# Designing a minibinder against a DUF503 protein

A β-sheet surface poses a double chemical problem: its nonpolar side chains favor being covered, while the backbone groups along its edge need hydrogen-bond partners once water is displaced. The site here is such a surface, on a DUF503 domain-containing protein from Bacillota (the sequence may represent one domain). The binder is a helical miniprotein of 89 residues.

Target sequence: MIVYAECEYFIPTAHSLKEKRAVLQRMLTRTKQKYNVSIAEIDHQNTWQRVRLGIVTIASSREAADRELTNALHYLASNPQWEELNIWRDYV

Starting binder: HNLPQWVIDAFEAADSMRRLIGLGTPRGYFIVQLIHENLIKYLKNQAAKEKDEKIRAQILKAIKELEGALDKTPQEQLAALEKILARFN

Folding the sequences together gives this model.
């Protein structure tokens, strides 16, 4: 089973692409290490206060995949350096 | 070929999700890449657990084919999935 999500964040304190990418890269690395997911920035690559992430996981059951995805999304939302704007999920 | 059902299910789930997302936009392109990468990661974990040497070798061969498509277009990645599925049906 595959589950997929997109999430958008706002980084009010980012004043350059370098500052944004430092925050983003740290979160991407930690999320991939902590959860069995694939994750990357899928839009807003050249906008320093906006981030849109795509997240994918596959597991033997929908329940397991959904749990792993949900845990990864909660971890991402816990980052104090950005504000959650939107989450969208899809299932197969 | 007698691949385990979970292998077949993984390929079909990946193929179905890629078709649902569409292939014509930059965002869709990144999503297809993430699906492809996650399928490879999942198959590698399962191959490490697989005790049947013949089945494990078939999974590893499929992984190699998928890895060869990682830097290709979404259409080529879809073709790689379809080719693998056809081999085992």
């Amino acid at each position: 089973m595959i589950v997929y999500a997109e999430c958008e964040y706002f980084i009010p304190t980012a004043h350059s692409l370098k500052e944004k990418r430092a925050v983003l890269q740290r979160m991407l690395t930690r999320t991939k290490q902590k959860y069995n997911v694939s994750i990357a920035e899928i839009d807003h690559q050249n906008t320093w206060q906006r981030v849109r992430l795509g997240i994918v996981t596959i597991a033997s059951s929908r329940e397991a995949a959904d749990r792993e995805l949900t845990n990864a999304l909660h971890y991402l939302a816990s980052n104090p350096q950005w504000e959650e704007l939107n989450i969208w999920r899809d299932y197969v | 070929h007698n691949l385990p059902q979970w292998v077949i299910d993984a390929f079909e789930a990946a193929d179905s999700m890629r078709r649902l997302i569409g292939l014509g936009t930059p965002r869709g392109y990144f999503i297809v890449q993430l699906i492809h990468e996650n399928l490879i990661k999942y198959l590698k974990n399962q191959a490490a657990k697989e005790k049947d040497e013949k089945i494990r070798a078939q999974i590893l061969k499929a992984i190699k084919e998928l890895e060869g498509a990682l830097d290709k277009t979404p259409q080529e990645q879809l073709a790689a999935l379809e080719k693998i599925l056809a081999r085992f049906n």

All structures and effects on binding are computational judgments of a predicted interface, not measurements. Mutations always refer to the binder, and each candidate is compared with the parent sequence, the best design up to that point.

## 1. A13E

Binder A13, in helix 1, rests against target I2. On this prediction, A13E would make binding much weaker, and the parent sequence stays. No reliable bound arrangement emerges, probably because glutamate brings a charge to a nonpolar patch with nothing to offset the loss of water.

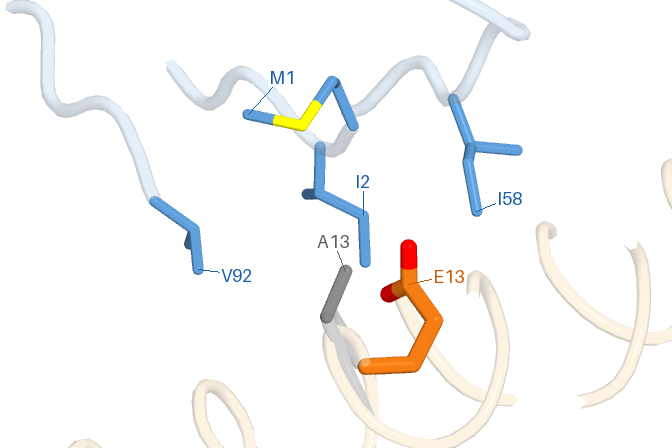
A13E overlaid on the parent's pose, with the old side chain in gray, the new one in orange and target M1, I2, I58 and V92 in blue. Each close-up shows one of several predicted models, with close polar atoms joined by dashes; the text follows the consensus of the predictions, so the two can differ.

## 2. L34F+Y42R

In helix 2, binder L34 covers target S38, I39, G54 and V56, while binder Y42 lies against target I58 and A59. In predicted binding, L34F+Y42R makes the binder far inferior to the parent sequence, and the pair is dropped. The candidate cannot be placed with confidence. Phenylalanine may crowd the sheet, or arginine may suit its nonpolar neighbors poorly, but the effects cannot be separated.

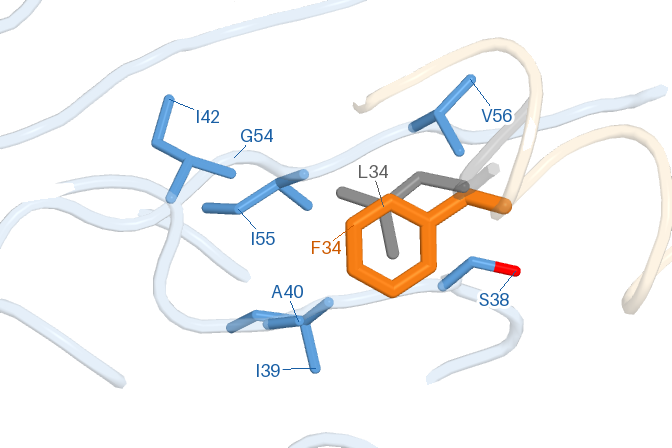
L34F with target S38, I39, A40, I42, G54, I55 and V56.

## 3. I21D

Binder I21, in helix 1, makes no lasting contact with the target. With I21D applied, binding is predicted to be greatly reduced, so isoleucine stays. The complex becomes uncertain, which interface contacts do not explain. Aspartate is a poor helix former and may disturb the binder's own fold.

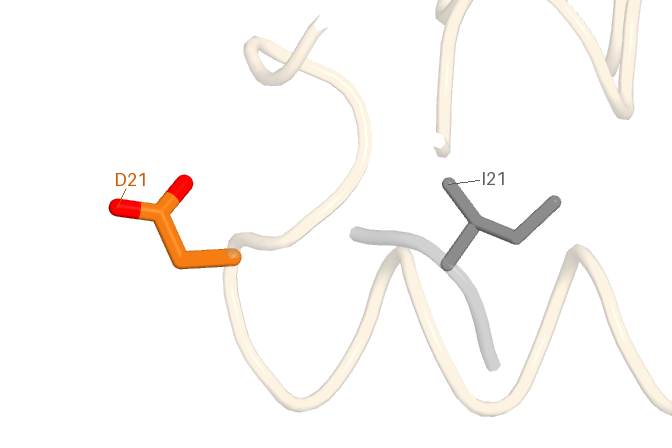
I21D overlaid on the parent's pose, with no target residue near enough to draw.

## 4. L34D+N38Y

Binder L34 sits over target G54 and V56. One turn along, binder N38 hydrogen-bonds to target S38 and to the backbone of target V56 and I58. As modelled, L34D+N38Y would weaken binding severely, and neither mutation is kept. No dependable docking results. Plausibly, aspartate buries a charge and tyrosine cannot reproduce the bonds of a compact amide, though either could account for the loss.

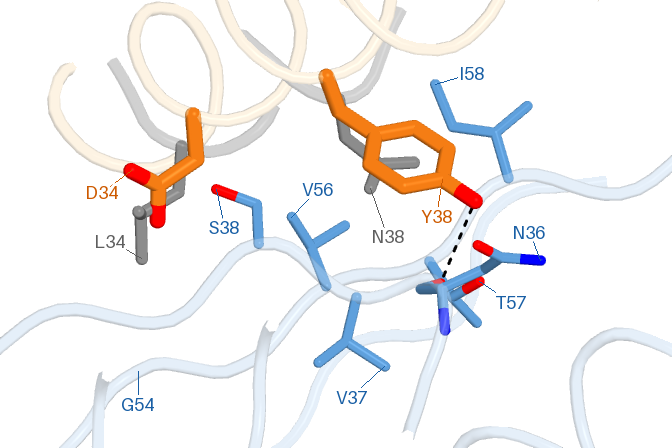
L34D+N38Y with target N36, V37, S38, G54, V56, T57 and I58.

## 5. Y42L

Binder Y42 lays its ring against target I58 and A59. In terms of binding the target, Y42L is expected to make the binder far superior, and this candidate becomes the parent sequence.

L42 keeps the contact with target I58, and the interface adjusts elsewhere. Binder S16 gains a hydrogen bond to the backbone of target V92, and binder F30 reaches target Y4 and A40, while binder N38 gives up its bond to the target V56 backbone. The smaller, still nonpolar leucine may let both helices settle more snugly on the sheet.

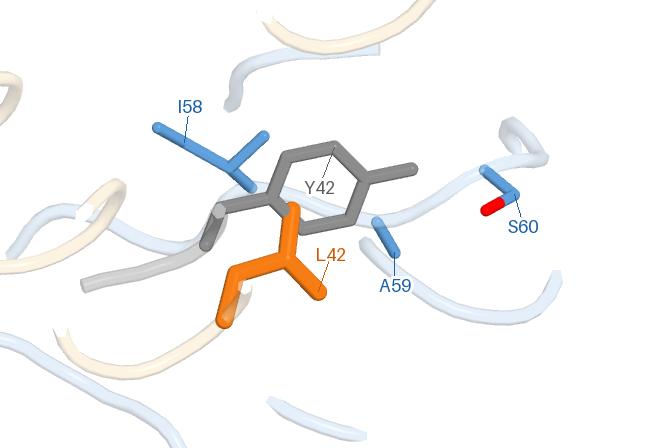
Y42L with target I58, A59 and S60.

## 6. I31M+L34V

Binder I31 touches target Y4. Binder L34 now spans target S38, I39, G54, I55 and V56, with a backbone hydrogen bond to that serine. With I31M+L34V applied, computed binding is sharply reduced, and the parent sequence stands. The binder finds no well-defined position. Valine is shorter than leucine and less suited to a helix, while methionine is more flexible than isoleucine, so either might loosen the fit.

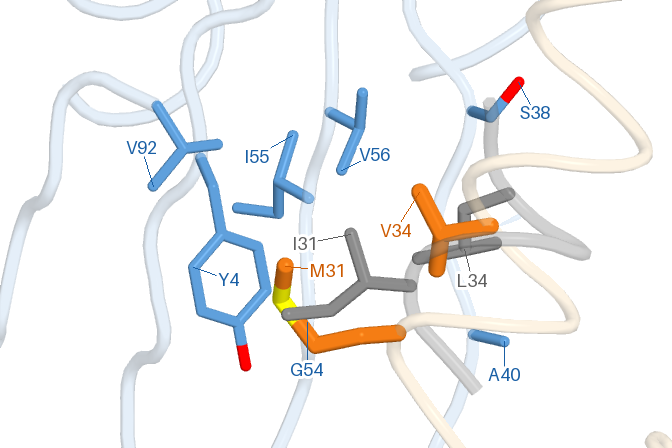
I31M+L34V with target Y4, S38, A40, G54, I55, V56 and V92.

## 7. I31L+I35L

Binder I31 meets target Y4, and binder I35, a turn later in helix 2, meets target I2 and V56. On this prediction, I31L+I35L would make binding far weaker, so both isoleucines remain. The new contacts cannot be read reliably. Since leucine matches isoleucine in size and nonpolar character, the branching pattern probably matters at one or both positions.

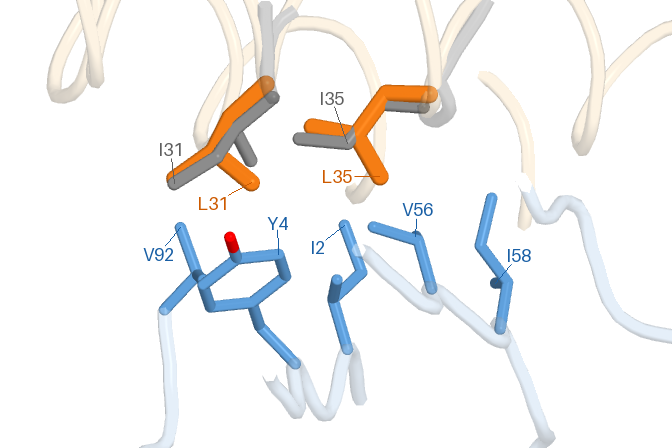
I31L+I35L with target I2, Y4, V56, I58 and V92.

## 8. R19Q

Binder R19, in helix 1, only grazes target V92. For predicted binding, R19Q leaves the binder far inferior to the parent sequence and is discarded. No convincing complex forms, and so slight a contact hardly explains why. V92 ends the target chain shown, so attraction between arginine and the terminal carboxylate is conceivable but speculative.

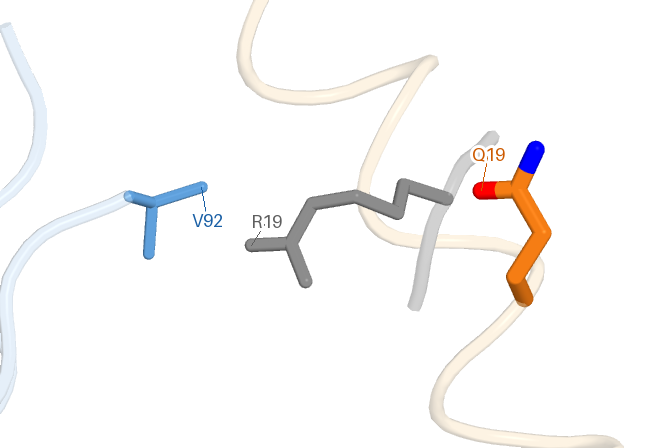
R19Q with target V92.

## 9. K61E

Binder K61 lies in helix 3 and has no regular partner on the target. With K61E applied, modelled binding is roughly maintained, and the parent sequence is unchanged. Glutamate also stays clear of the target, which is probably why the charge reversal is tolerated.

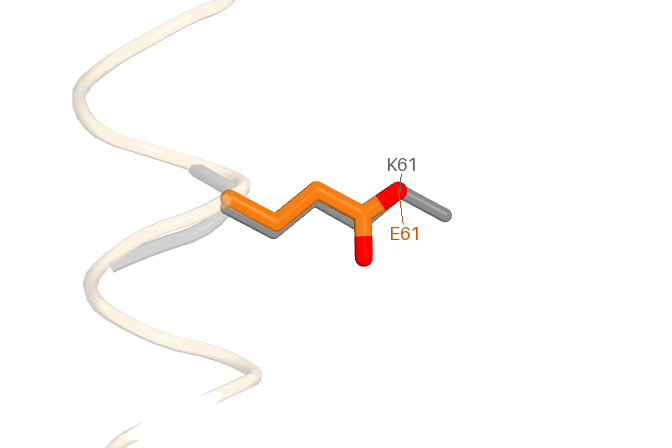
K61E, with no target residue within drawing distance.

## 10. N38W

In the parent sequence, binder N38 hydrogen-bonds to target S38 and the backbone of target N36 and I58, and nestles against target V37, V56 and T57. By this calculation, N38W would make binding much weaker, so asparagine stays.

W38 retains the bond to target N36 but loses those to target S38 and I58. Binder I35, K41 and L42 also lose their packing against target V56, N36 and I58, respectively. New contacts from binder R27 to target Y4 and W88, and from binder I31 to target V92, apparently do not compensate. The bulky indole seems to pry this stretch of helix away from the sheet.

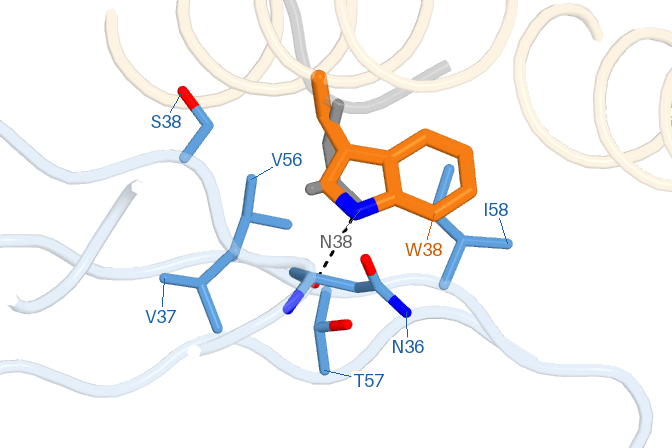
N38W with target N36, V37, S38, V56, T57 and I58.

## 11. I35E

Binder I35 covers target I2 and V56. In terms of binding the target, I35E is predicted to make the binder far inferior to the parent sequence, and it is not adopted. The bound arrangement is unresolved. A likely cause is the cost of burying a carboxylate between hydrocarbon side chains.

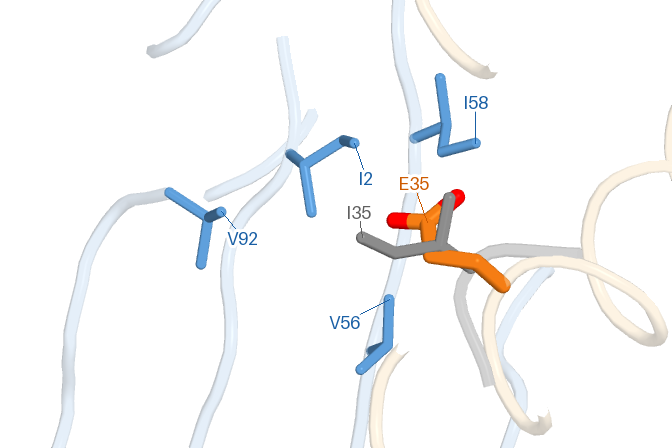
I35E with target I2, V56, I58 and V92.

## 12. E37F

Binder E37, in helix 2, just brushes target S38. With E37F applied, expected binding is greatly reduced, and glutamate is retained. The candidate has no trustworthy placement, and the old contact offers little explanation. A polar side chain may simply suit this margin of the interface better.

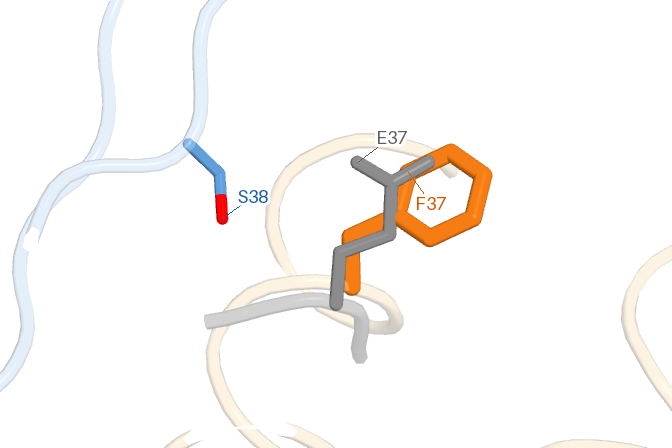
E37F with target S38.

## 13. K72G

Binder K72 sits in a loop, without sustained target contact. On this prediction, K72G would make binding essentially no different, and it is not carried forward. G72 likewise has no target partner, and the loop presumably accommodates the extra flexibility.

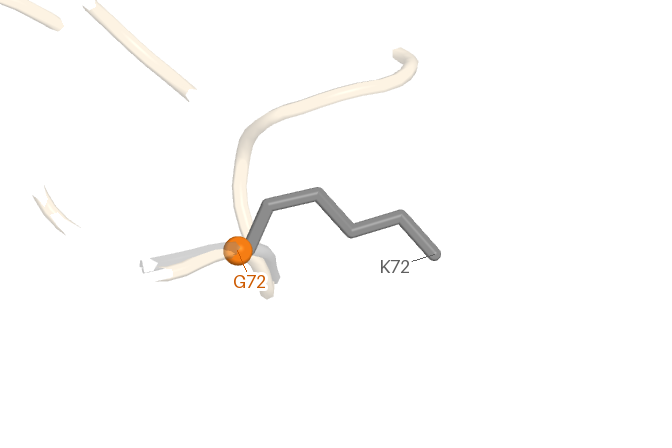
K72G, with no target residue close enough to show.

## 14. L34S

Binder L34 bridges target S38 and I39 on one strand and target G54, I55 and V56 on another. In computed binding, L34S makes the binder far inferior to the parent sequence, so leucine stays. No clear binding geometry remains.

This candidate isolates position 34. Target G54 has no side chain and probably leaves a hollow that leucine fills and serine cannot. The earlier losses with phenylalanine, aspartate and valine fit a need for this particular nonpolar shape, although each came with another mutation.

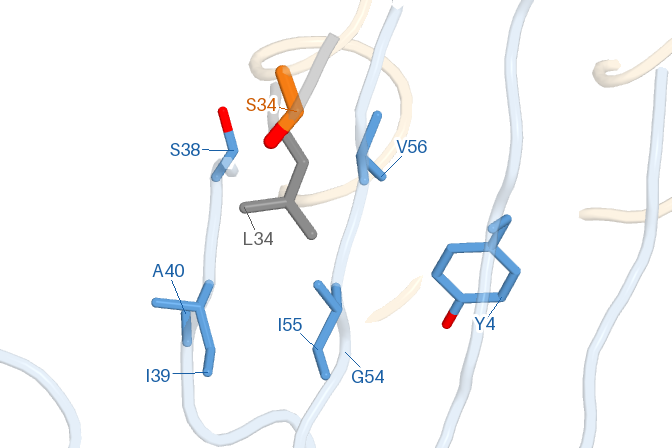
L34S with target Y4, S38, I39, A40, G54, I55 and V56.

## 15. D9T+A13V

In helix 1 of the parent sequence, binder D9 hydrogen-bonds to target S60, and binder A13 only skims target I2. With D9T+A13V applied, predicted binding is enhanced, and the candidate becomes the parent sequence.

V13 presses against target I2 and I58, while T9 lacks the bond to target S60 and lightly touches target I58. Binder L20 gains contact with target V92, and binder F30 with target E41, though binder L34 loses its backbone bond to target S38. Fuller nonpolar coverage by valine is a plausible reason and agrees with the A13E result, but neither mutation can be credited alone.

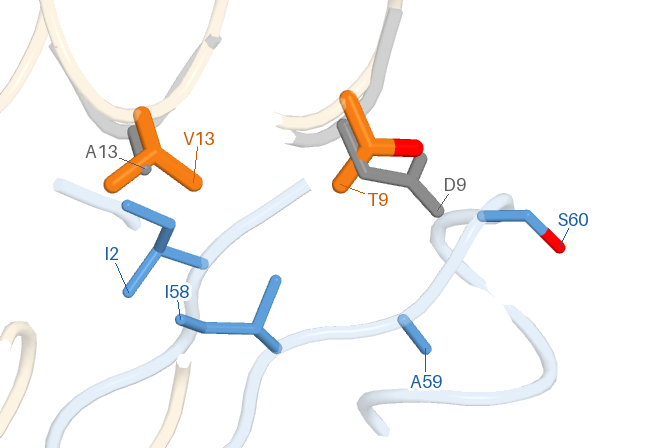
D9T+A13V with target I2, I58, A59 and S60.

## 16. E37W+K41A

Binder E37 has a marginal contact with target S38. Binder K41 lies along target N36 and hydrogen-bonds to the backbone of target K32, Y35 and V37. On this prediction, E37W+K41A would make binding weaker, and the parent sequence is kept.

W37 merely grazes target S38 and A40, A41 makes no persistent contact, and binder N38 loses its bond to target N36. Removing the lysine's bonds to backbone carbonyls is a likely cost, though the tryptophan may contribute. The contacts do not explain why this pair fares less badly than E37F alone.

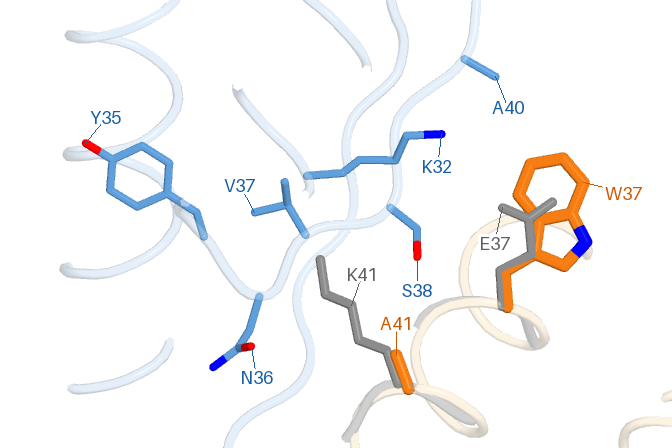
E37W+K41A with target K32, Y35, N36, V37, S38 and A40.

## The resulting design

The best design overall is candidate 15, carrying D9T+A13V+Y42L. It is predicted to bind far better than the starting binder, and its interface is modelled with confidence.

Final binder: HNLPQWVITAFEVADSMRRLIGLGTPRGYFIVQLIHENLIKLLKNQAAKEKDEKIRAQILKAIKELEGALDKTPQEQLAALEKILARFN

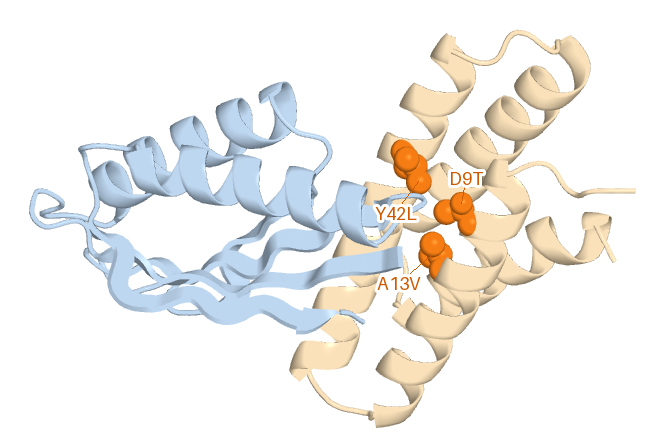
The final complex, with the target in pale blue, the binder in pale orange and side chains that differ from the start as orange spheres.

## What this target wants

The predictions favor a helix that lays closely fitting nonpolar side chains across the sheet. Binder L34 covers target G54 and V56, binder I35 meets target I2 and V56, and binder F30 and I31 meet target Y4. Against target I58, leucine is much preferred to tyrosine at binder position 42. Helix 1 extends the patch with a small nonpolar residue at position 13, best as valine alongside T9.

Polar anchors complete the modelled interface. Binder N38 supplies a compact amide and binder K41 a long hydrogen-bond donor, both reaching the target backbone. Binder S16 bonds to target V92 and binder R27 forms a salt bridge with target E6, although these positions, like binder F30, are untested.

The predictions disfavor acidic residues at binder positions 13 and 35, replacement of L34, bulky rings at 38, and even the conservative exchange of both I31 and I35 for leucine. They also favor keeping binder R19, I21 and E37 despite little or no target contact. The changes at binder K61 and K72 appear neutral, but a sparse set of contacts does not by itself make a position safe to mutate.